Student: A tryptophan sits on a helix in the middle of this site. What protein does it belong to?

Tutor: The mRNA interferase YafQ from Pseudomonadota, and our binder is a nanobody. The structures and outcomes we discuss are predictions from a structural model, plausible but untested by experiment.

Student: Here are the sequences, each numbered sequentially along its chain rather than by an antibody scheme.

Target: MNSKQKKAKLPRKSDHTKQFEKDWVSLSHSGRYDMRALKNTMQLLTANDEPLPAEYKDHELNGEWADHRECHVGGDFLLIYRADDKEVVFVRAGTHSELF

Starting nanobody: QVQLQESGGGLVQAGGSLRLSCAASGSTGGLFIAGWYRQAPGKQREFVAISFDDSTAYAGSVKGRFTISRDNAKNTVYLQMNSLEPEDTAVYYCNVWYNGRDYWGQGTQVTVSA

Modelled complex:
């Protein structure tokens, strides 16, 4: 995975919003979503070893979502988060229609 | 590093109760997400209950019969299972997601006989 270890980034400190908590509980209850994939994505973002793989389509958002990023956990299943070198804050999770 | 130790499983007659426990070692409060899942023979692992901070949710098949709870002083998560039915027979797994890492217990067998 990591072919160079010198000057590796440090893992981020993670946090979450109240709405993310509600999203998580709702998604878990529905049973229709791959919560393992969501957890794996969050682990990658927290570990901060390398950028998310291209299939996640990770990108910045704008407008009312300025300073937030979005990535695809799988299919139409999205994770909205904020991050810098030291922290990651998980903000929302859900389908595109639910979040926008 | 968090390690999970499940206990409380066993054999019980239909209508009975069991209380599962999941003790987390190496964790110091602030558990973000704790939950219970189960897997019956030949089936996929399925969601049972989740506790995330102040919020809880249950699978429809167990709502009203099962209660998830926490004891933060003991870093322990519980599943109180009442009015057990034979279809609740499964291996029950504790799951904790804490600070970017996902932890699973080895499972505890619950068998509900008619």
């Amino acid at each position: 995975m990591n072919s160079k270890q010198k000057k590796a980034k440090l893992p981020r400190k993670s946090d979450h919003t109240k709405q993310f908590e509600k999203d998580w509980v709702s998604l878990s209850h529905s049973g229709r979503y791959d919560m393992r994939a969501l957890k794996n994505t969050m682990q990658l973002l927290t570990a901060n070893d390398e950028p998310l793989p291209a299939e996640y389509k990770d990108h910045e958002l704008n407008g009312e979502w300025a300073d937030h990023r979005e990535c695809h956990v799988g299919g139409d299943f999205l994770l909205i988060y904020r991050a810098d070198d030291k922290e990651v804050v998980f903000v929302r999770a859900g389908t595109h229609s639910e979040l926008f | 590093q968090v390690q999970l130790q499940e206990s409380g499983g066993g054999l019980v007659q239909a209508g009975g109760s069991l209380r599962l426990s999941c003790a987390a070692s190496g964790s110091t409060g602030g558990l973000f997400i704790a939950g219970w899942y189960r897997q019956a023979p030949g089936k996929q692992r399925e969601f049972v209950a989740i506790s995330f901070d102040d919020s809880t949710a249950y699978a429809g098949s167990v709502k009203g019969r099962f209660t998830i709870s926490r004891d933060n002083a003991k870093n322990t998560v519980y599943l109180q299972m009442n009015s057990l039915e034979p279809e609740d027979t499964a291996v029950y797994y504790c799951n904790v997601w804490y600070n970017g890492r996902d932890y699973w217990g080895q499972g505890t067998q619950v068998t509900v006989s008619a």

How do they meet?

Tutor: The binder's CDR2 lies against the target helix bearing that tryptophan, W24, while CDR3 reaches target K39 and M42. Each mutant is made from the template, the best design so far, and compared with it. Mutations always refer to the binder.

Student: What happens with I33Q and F52Q together?

Tutor: The modelled interface deteriorates. Binder I33, in CDR1, rests on target W24, and F52, in CDR2, lies against target H16, F20, E21 and W24. With the glutamines, the model cannot place the binder reliably. Polar amides may suit this aromatic patch poorly, though neither mutation can be blamed alone.

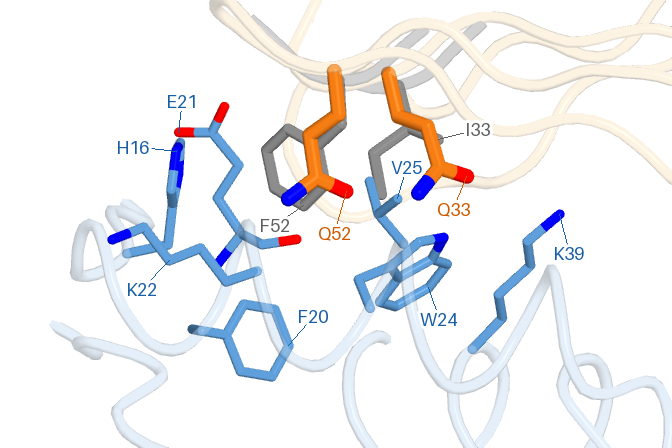
F52Q and I33Q laid onto the template's pose near target H16, F20 and W24, with old side chains gray, new ones orange and target residues blue. Only one of the repeated predictions is pictured each time, with dashes for its possible hydrogen bonds; a bond that most other predictions lack is treated as absent in the text.

Student: And F52L with S55K?

Tutor: That mutant is inferior by the score, and its position on the target is uncertain. Leucine removes the ring at 52, while lysine replaces a small CDR2 serine that hydrogen-bonds to target E21 and touches V25. Either could be responsible.

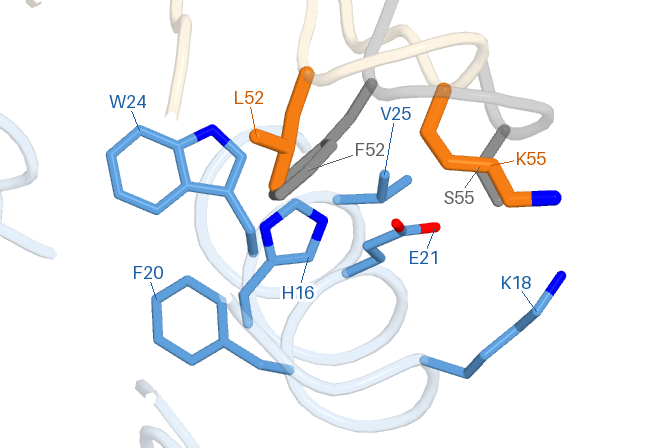
F52L and S55K near target E21, W24 and V25.

Student: How about Y58T with W97F?

Tutor: A predicted gain, so this becomes the template. Position 58 in CDR2 hydrogen-bonds to target H29 through the backbone, and threonine preserves that bond. In CDR3, F97 keeps the tryptophan's contacts with target K39 and M42 and adds Q43. The smaller ring may fit better, but the two mutations share the credit.

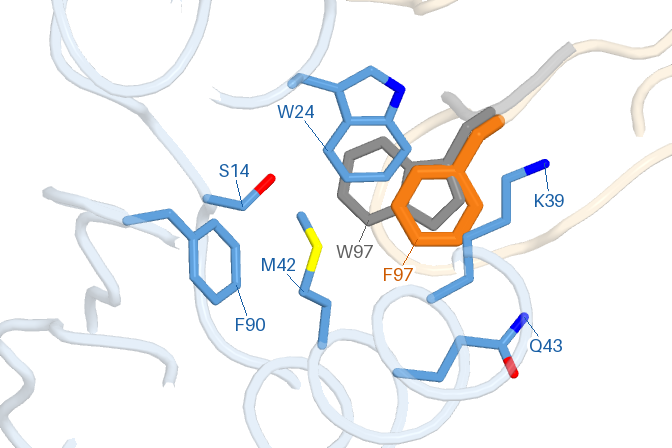
W97F near target K39, M42 and Q43.

Student: What do F52I and D53T do?

Tutor: They bring a large predicted loss. The F52 ring goes, along with the CDR2 aspartate that hydrogen-bonds to target H16, and no dependable binding mode emerges. Both new residues branch close to the backbone, which might strain the loop.

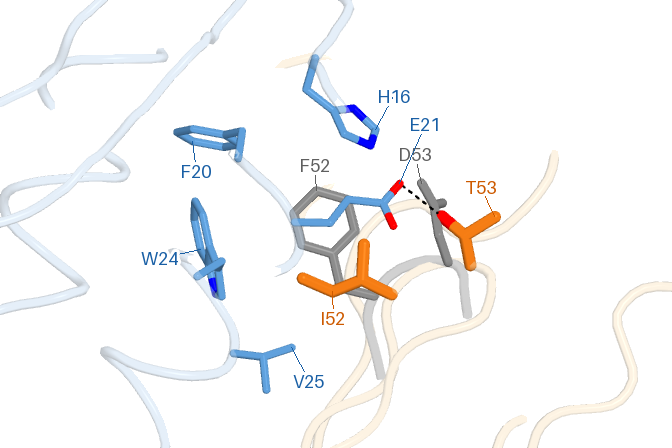
F52I and D53T near target H16, E21 and W24.

Student: What about D102S, in CDR3?

Tutor: It is inferior by the score. D102 forms a salt bridge with target K39, whereas serine makes no lasting contact. Elsewhere, binder L31 meets target F90 and binder N99 hydrogen-bonds to target S14, but these apparently fail to replace the charge pair.

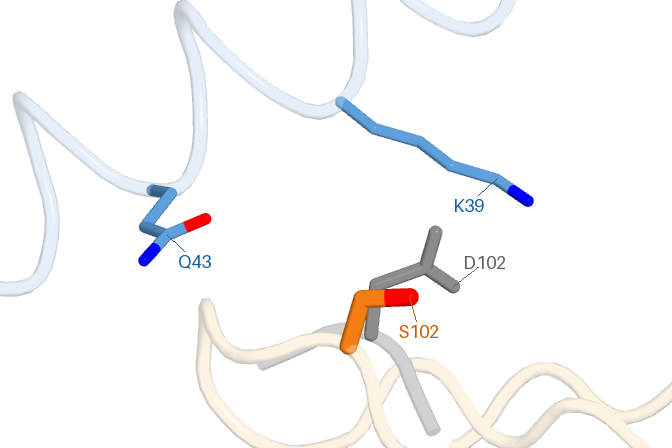
D102S near target K39 and Q43.

Student: And N99T in the same loop?

Tutor: The score is essentially unchanged, and the template stays. Asparagine and threonine both merely graze target S14 and T46, so little seems to be at stake.

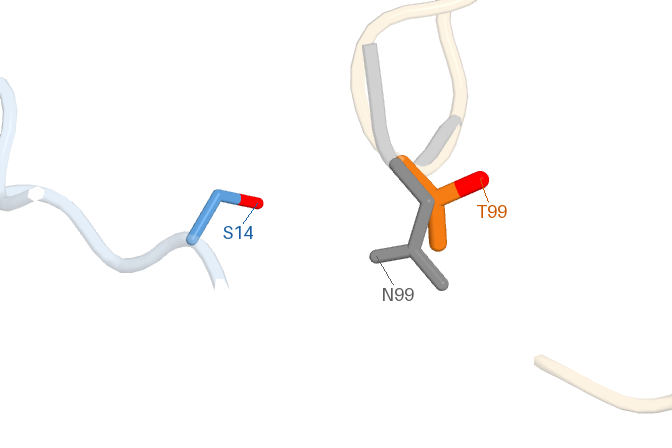
N99T near target S14.

Student: What comes of T58L with D102G?

Tutor: The modelled interface deteriorates sharply, leaving no trustworthy placement. Glycine cannot form the salt bridge to target K39 and may loosen CDR3. Leucine could in principle keep the backbone bond to target H29, but its effect cannot be separated here.

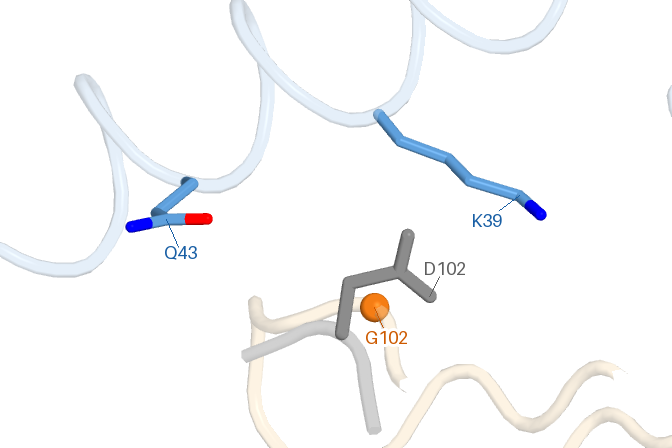
D102G near target K39 and Q43.

Student: And D102H alone?

Tutor: A large predicted loss, with the binder's position again unresolved. Histidine is bulkier than aspartate and offers target K39 no negative charge. Together with the serine result, this suggests the salt bridge matters.

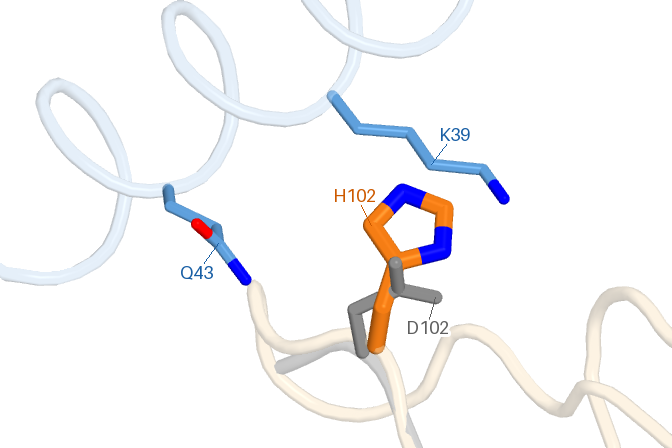
D102H laid onto the template's pose near target K39 and Q43.

Student: How does F97L fare?

Tutor: It is far inferior by the score. F97 lies against target K39, M42 and Q43, and with leucine the model finds no convincing arrangement. Being hydrophobic seems insufficient here, perhaps because a flat ring covers more of those long side chains.

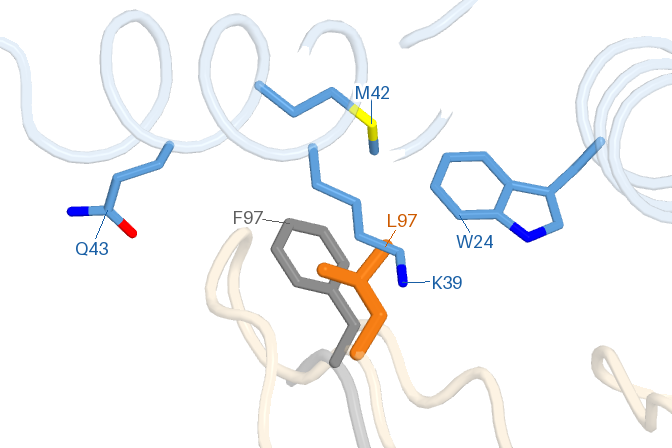
F97L near target K39, M42 and Q43.

Student: What about F52M?

Tutor: The modelled interface deteriorates. Methionine keeps target E21 and W24 but no longer reaches H16 or F20. Binder D53 also loses its contacts with target H16 and E21, and framework F47 loses target S28. This single mutation suggests that the ring spans the patch and steadies its neighbours in a way a flexible chain cannot.

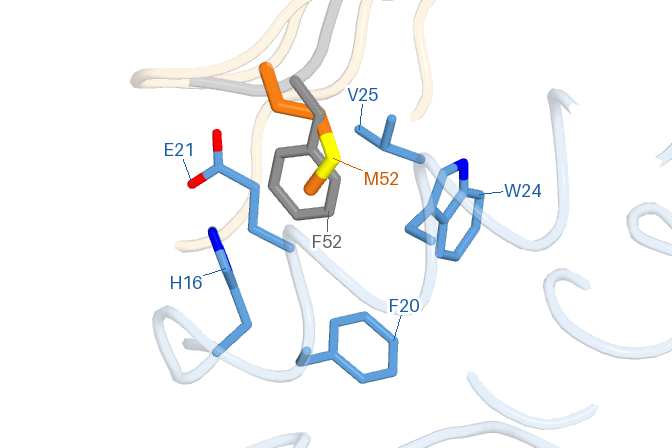
F52M near target H16, F20, E21 and W24.

Student: And I50M combined with G100N?

Tutor: The predicted loss is large. In the template, I50 in CDR2 sits against target W24 and S28, and G100 in CDR3 makes a backbone hydrogen bond to target Q43. The mutant cannot be positioned with confidence, so the contacts do not reveal which mutation is at fault.

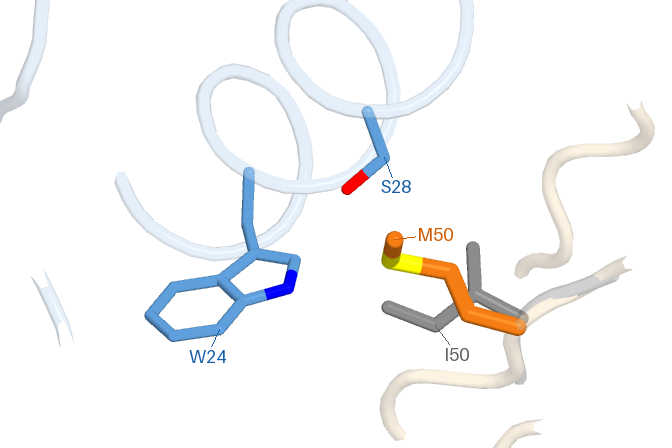
I50M laid onto the template's pose near target W24 and S28.

Student: What does F97V give?

Tutor: A mutant far inferior by the score, with no reliable placement. Valine is shorter than leucine and presumably covers even less of the surface that phenylalanine meets at target K39, M42 and Q43.

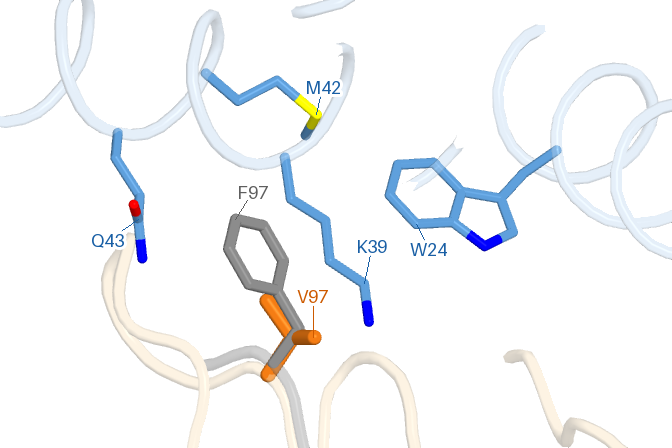
F97V laid onto the template's pose near target K39, M42 and Q43.

Student: How about D54Y, in CDR2?

Tutor: That is a predicted loss. Tyrosine leans on target K18 and E21 and keeps the backbone bond to E21, but gives up the salt bridge to K18. Binder A57 gains contact with target V25, while binder F47 loses target S28 and binder D53 loses target H16 and E21. The charge pair appears more useful than the added bulk.

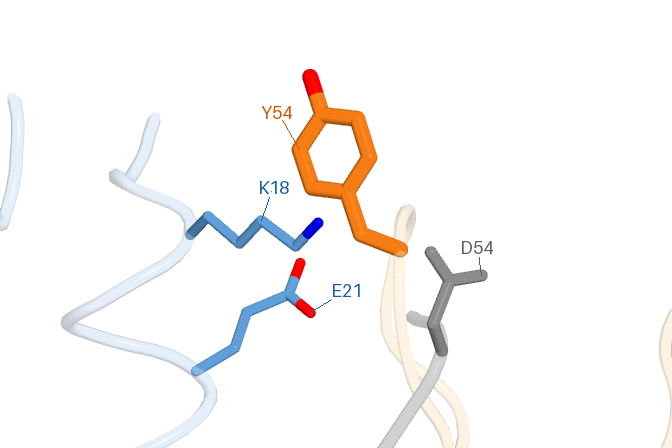
D54Y near target K18 and E21.

Student: And F52L with D102E?

Tutor: The modelled interface deteriorates severely, and the binding mode becomes uncertain. The ring beside target W24 is gone, and the acid facing target K39 is one carbon longer. Keeping that charge does not save the pair, but we cannot tell how glutamate would fare alone.

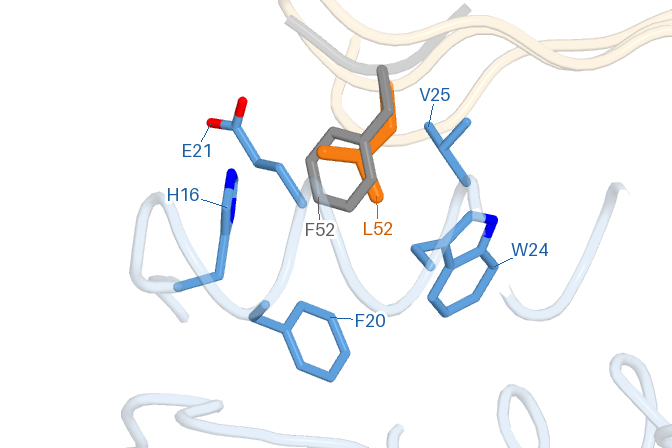
F52L near target H16, F20 and W24.

Student: What happens with D53G?

Tutor: The modelled interface improves, and this is the new template. D53 hydrogen-bonds to target H16 but also presses against target E21, another negative charge. Glycine only brushes E21. Binder S55 loses its hydrogen bonds to E21, and binder I50 gains contact with target V25. Relief of the repulsion probably outweighs the lost bonds, and a more flexible loop may help.

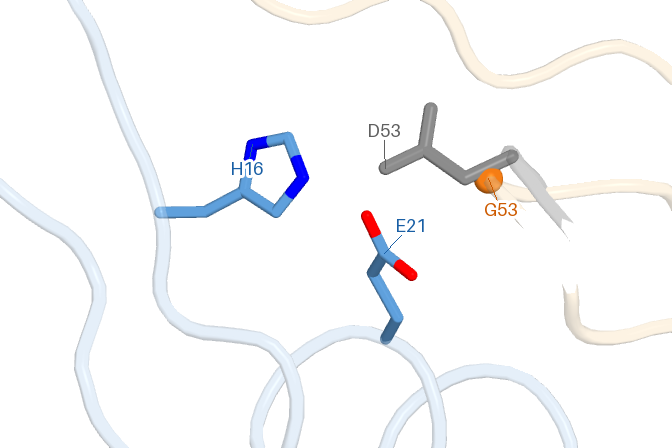
D53G near target H16 and E21.

Student: And G100L?

Tutor: It is superior by the score and is carried forward too. In the current template, G100 only skims target Q43 and T46. Leucine nestles against target M42, Q43 and T46 and makes a backbone hydrogen bond to Q43. It likely covers helix surface that glycine leaves bare.

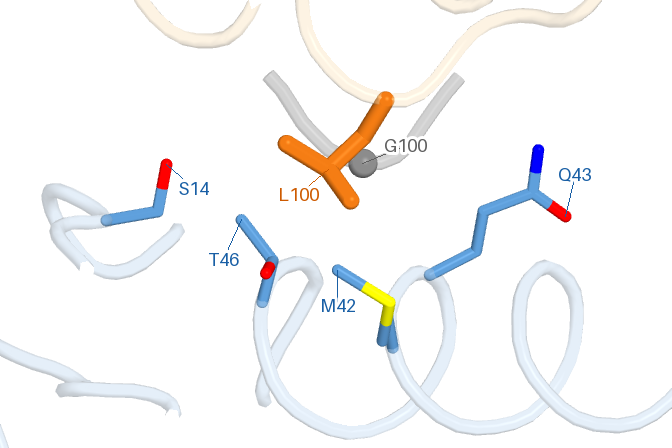
G100L near target M42, Q43 and T46.

Student: What about F97Q?

Tutor: The result is a predicted loss. In this template, F97 touches target W24, K39 and M42. Glutamine stays against K39 and hydrogen-bonds to it, but abandons the other two. The polar bond seems a poor trade for the ring's nonpolar contacts.

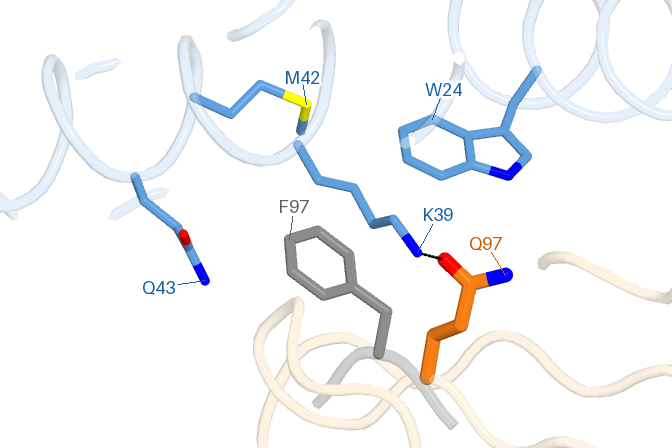
F97Q near target W24, K39 and M42.

Student: How does S55N compare?

Tutor: It is about level by the score, so serine stays. S55 now rests against target E21 and V25, and asparagine rests against K22 and V25, apparently an even exchange.

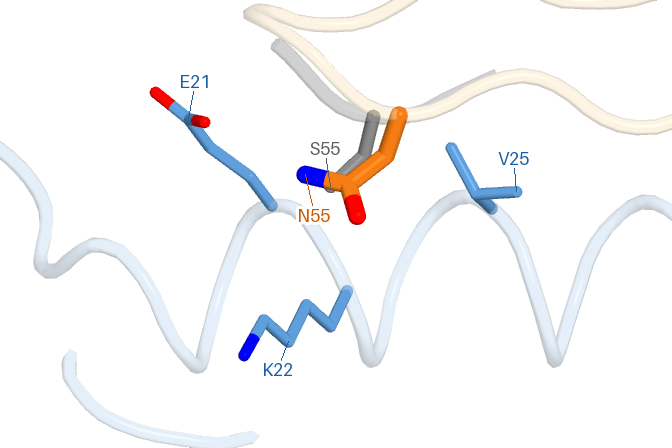
S55N near target E21, K22 and V25.

Student: And R101K, in CDR3?

Tutor: The modelled interface holds steady, and the template is kept. Both side chains are positive and make only glancing contact with target Q43, which probably explains the similar result.

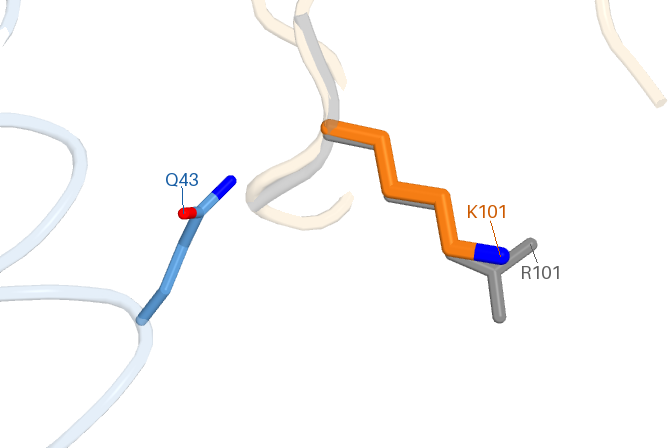
R101K near target Q43.

Student: Which design is best overall?

Tutor: The template carrying D53G, Y58T, W97F and G100L. It is far superior to the start by the score, and its interface is predicted with confidence.

Final nanobody: QVQLQESGGGLVQAGGSLRLSCAASGSTGGLFIAGWYRQAPGKQREFVAISFGDSTATAGSVKGRFTISRDNAKNTVYLQMNSLEPEDTAVYYCNVFYNLRDYWGQGTQVTVSA

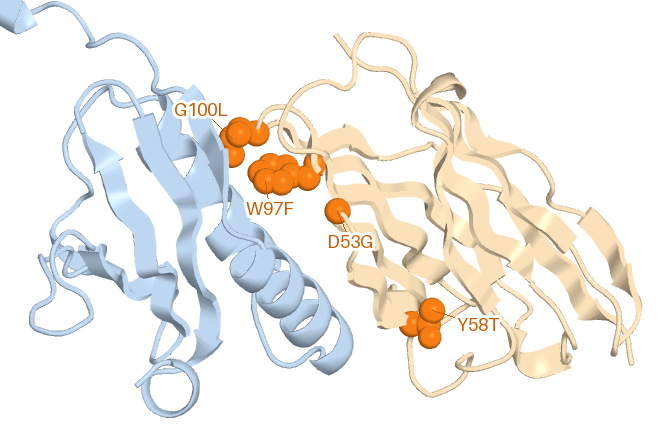
The final complex, with the target pale blue, the binder pale orange and the side chains that differ from the start as orange spheres.

Student: So what does this target want from a binder?

Tutor: The predictions favor two aromatic rings flanking target W24: binder F52, which also meets target H16, F20 and E21, and binder F97, which also meets target K39 and M42. They favor aspartates at binder 54 and 102, paired with target K18 and K39, and leucine at 100 against target M42, Q43 and T46. At 53, they prefer glycine to an acid beside target E21.

Binder I33, F47 and I50 add nonpolar contact along the W24 helix, while binder T58 and N95 hydrogen-bond to target H29 and K39, though none of these is examined alone. Positions 55, 99 and 101 tolerate the conservative swaps tried. The changes to avoid, by these predictions, are replacing either ring with an aliphatic or polar side chain and giving up either salt bridge.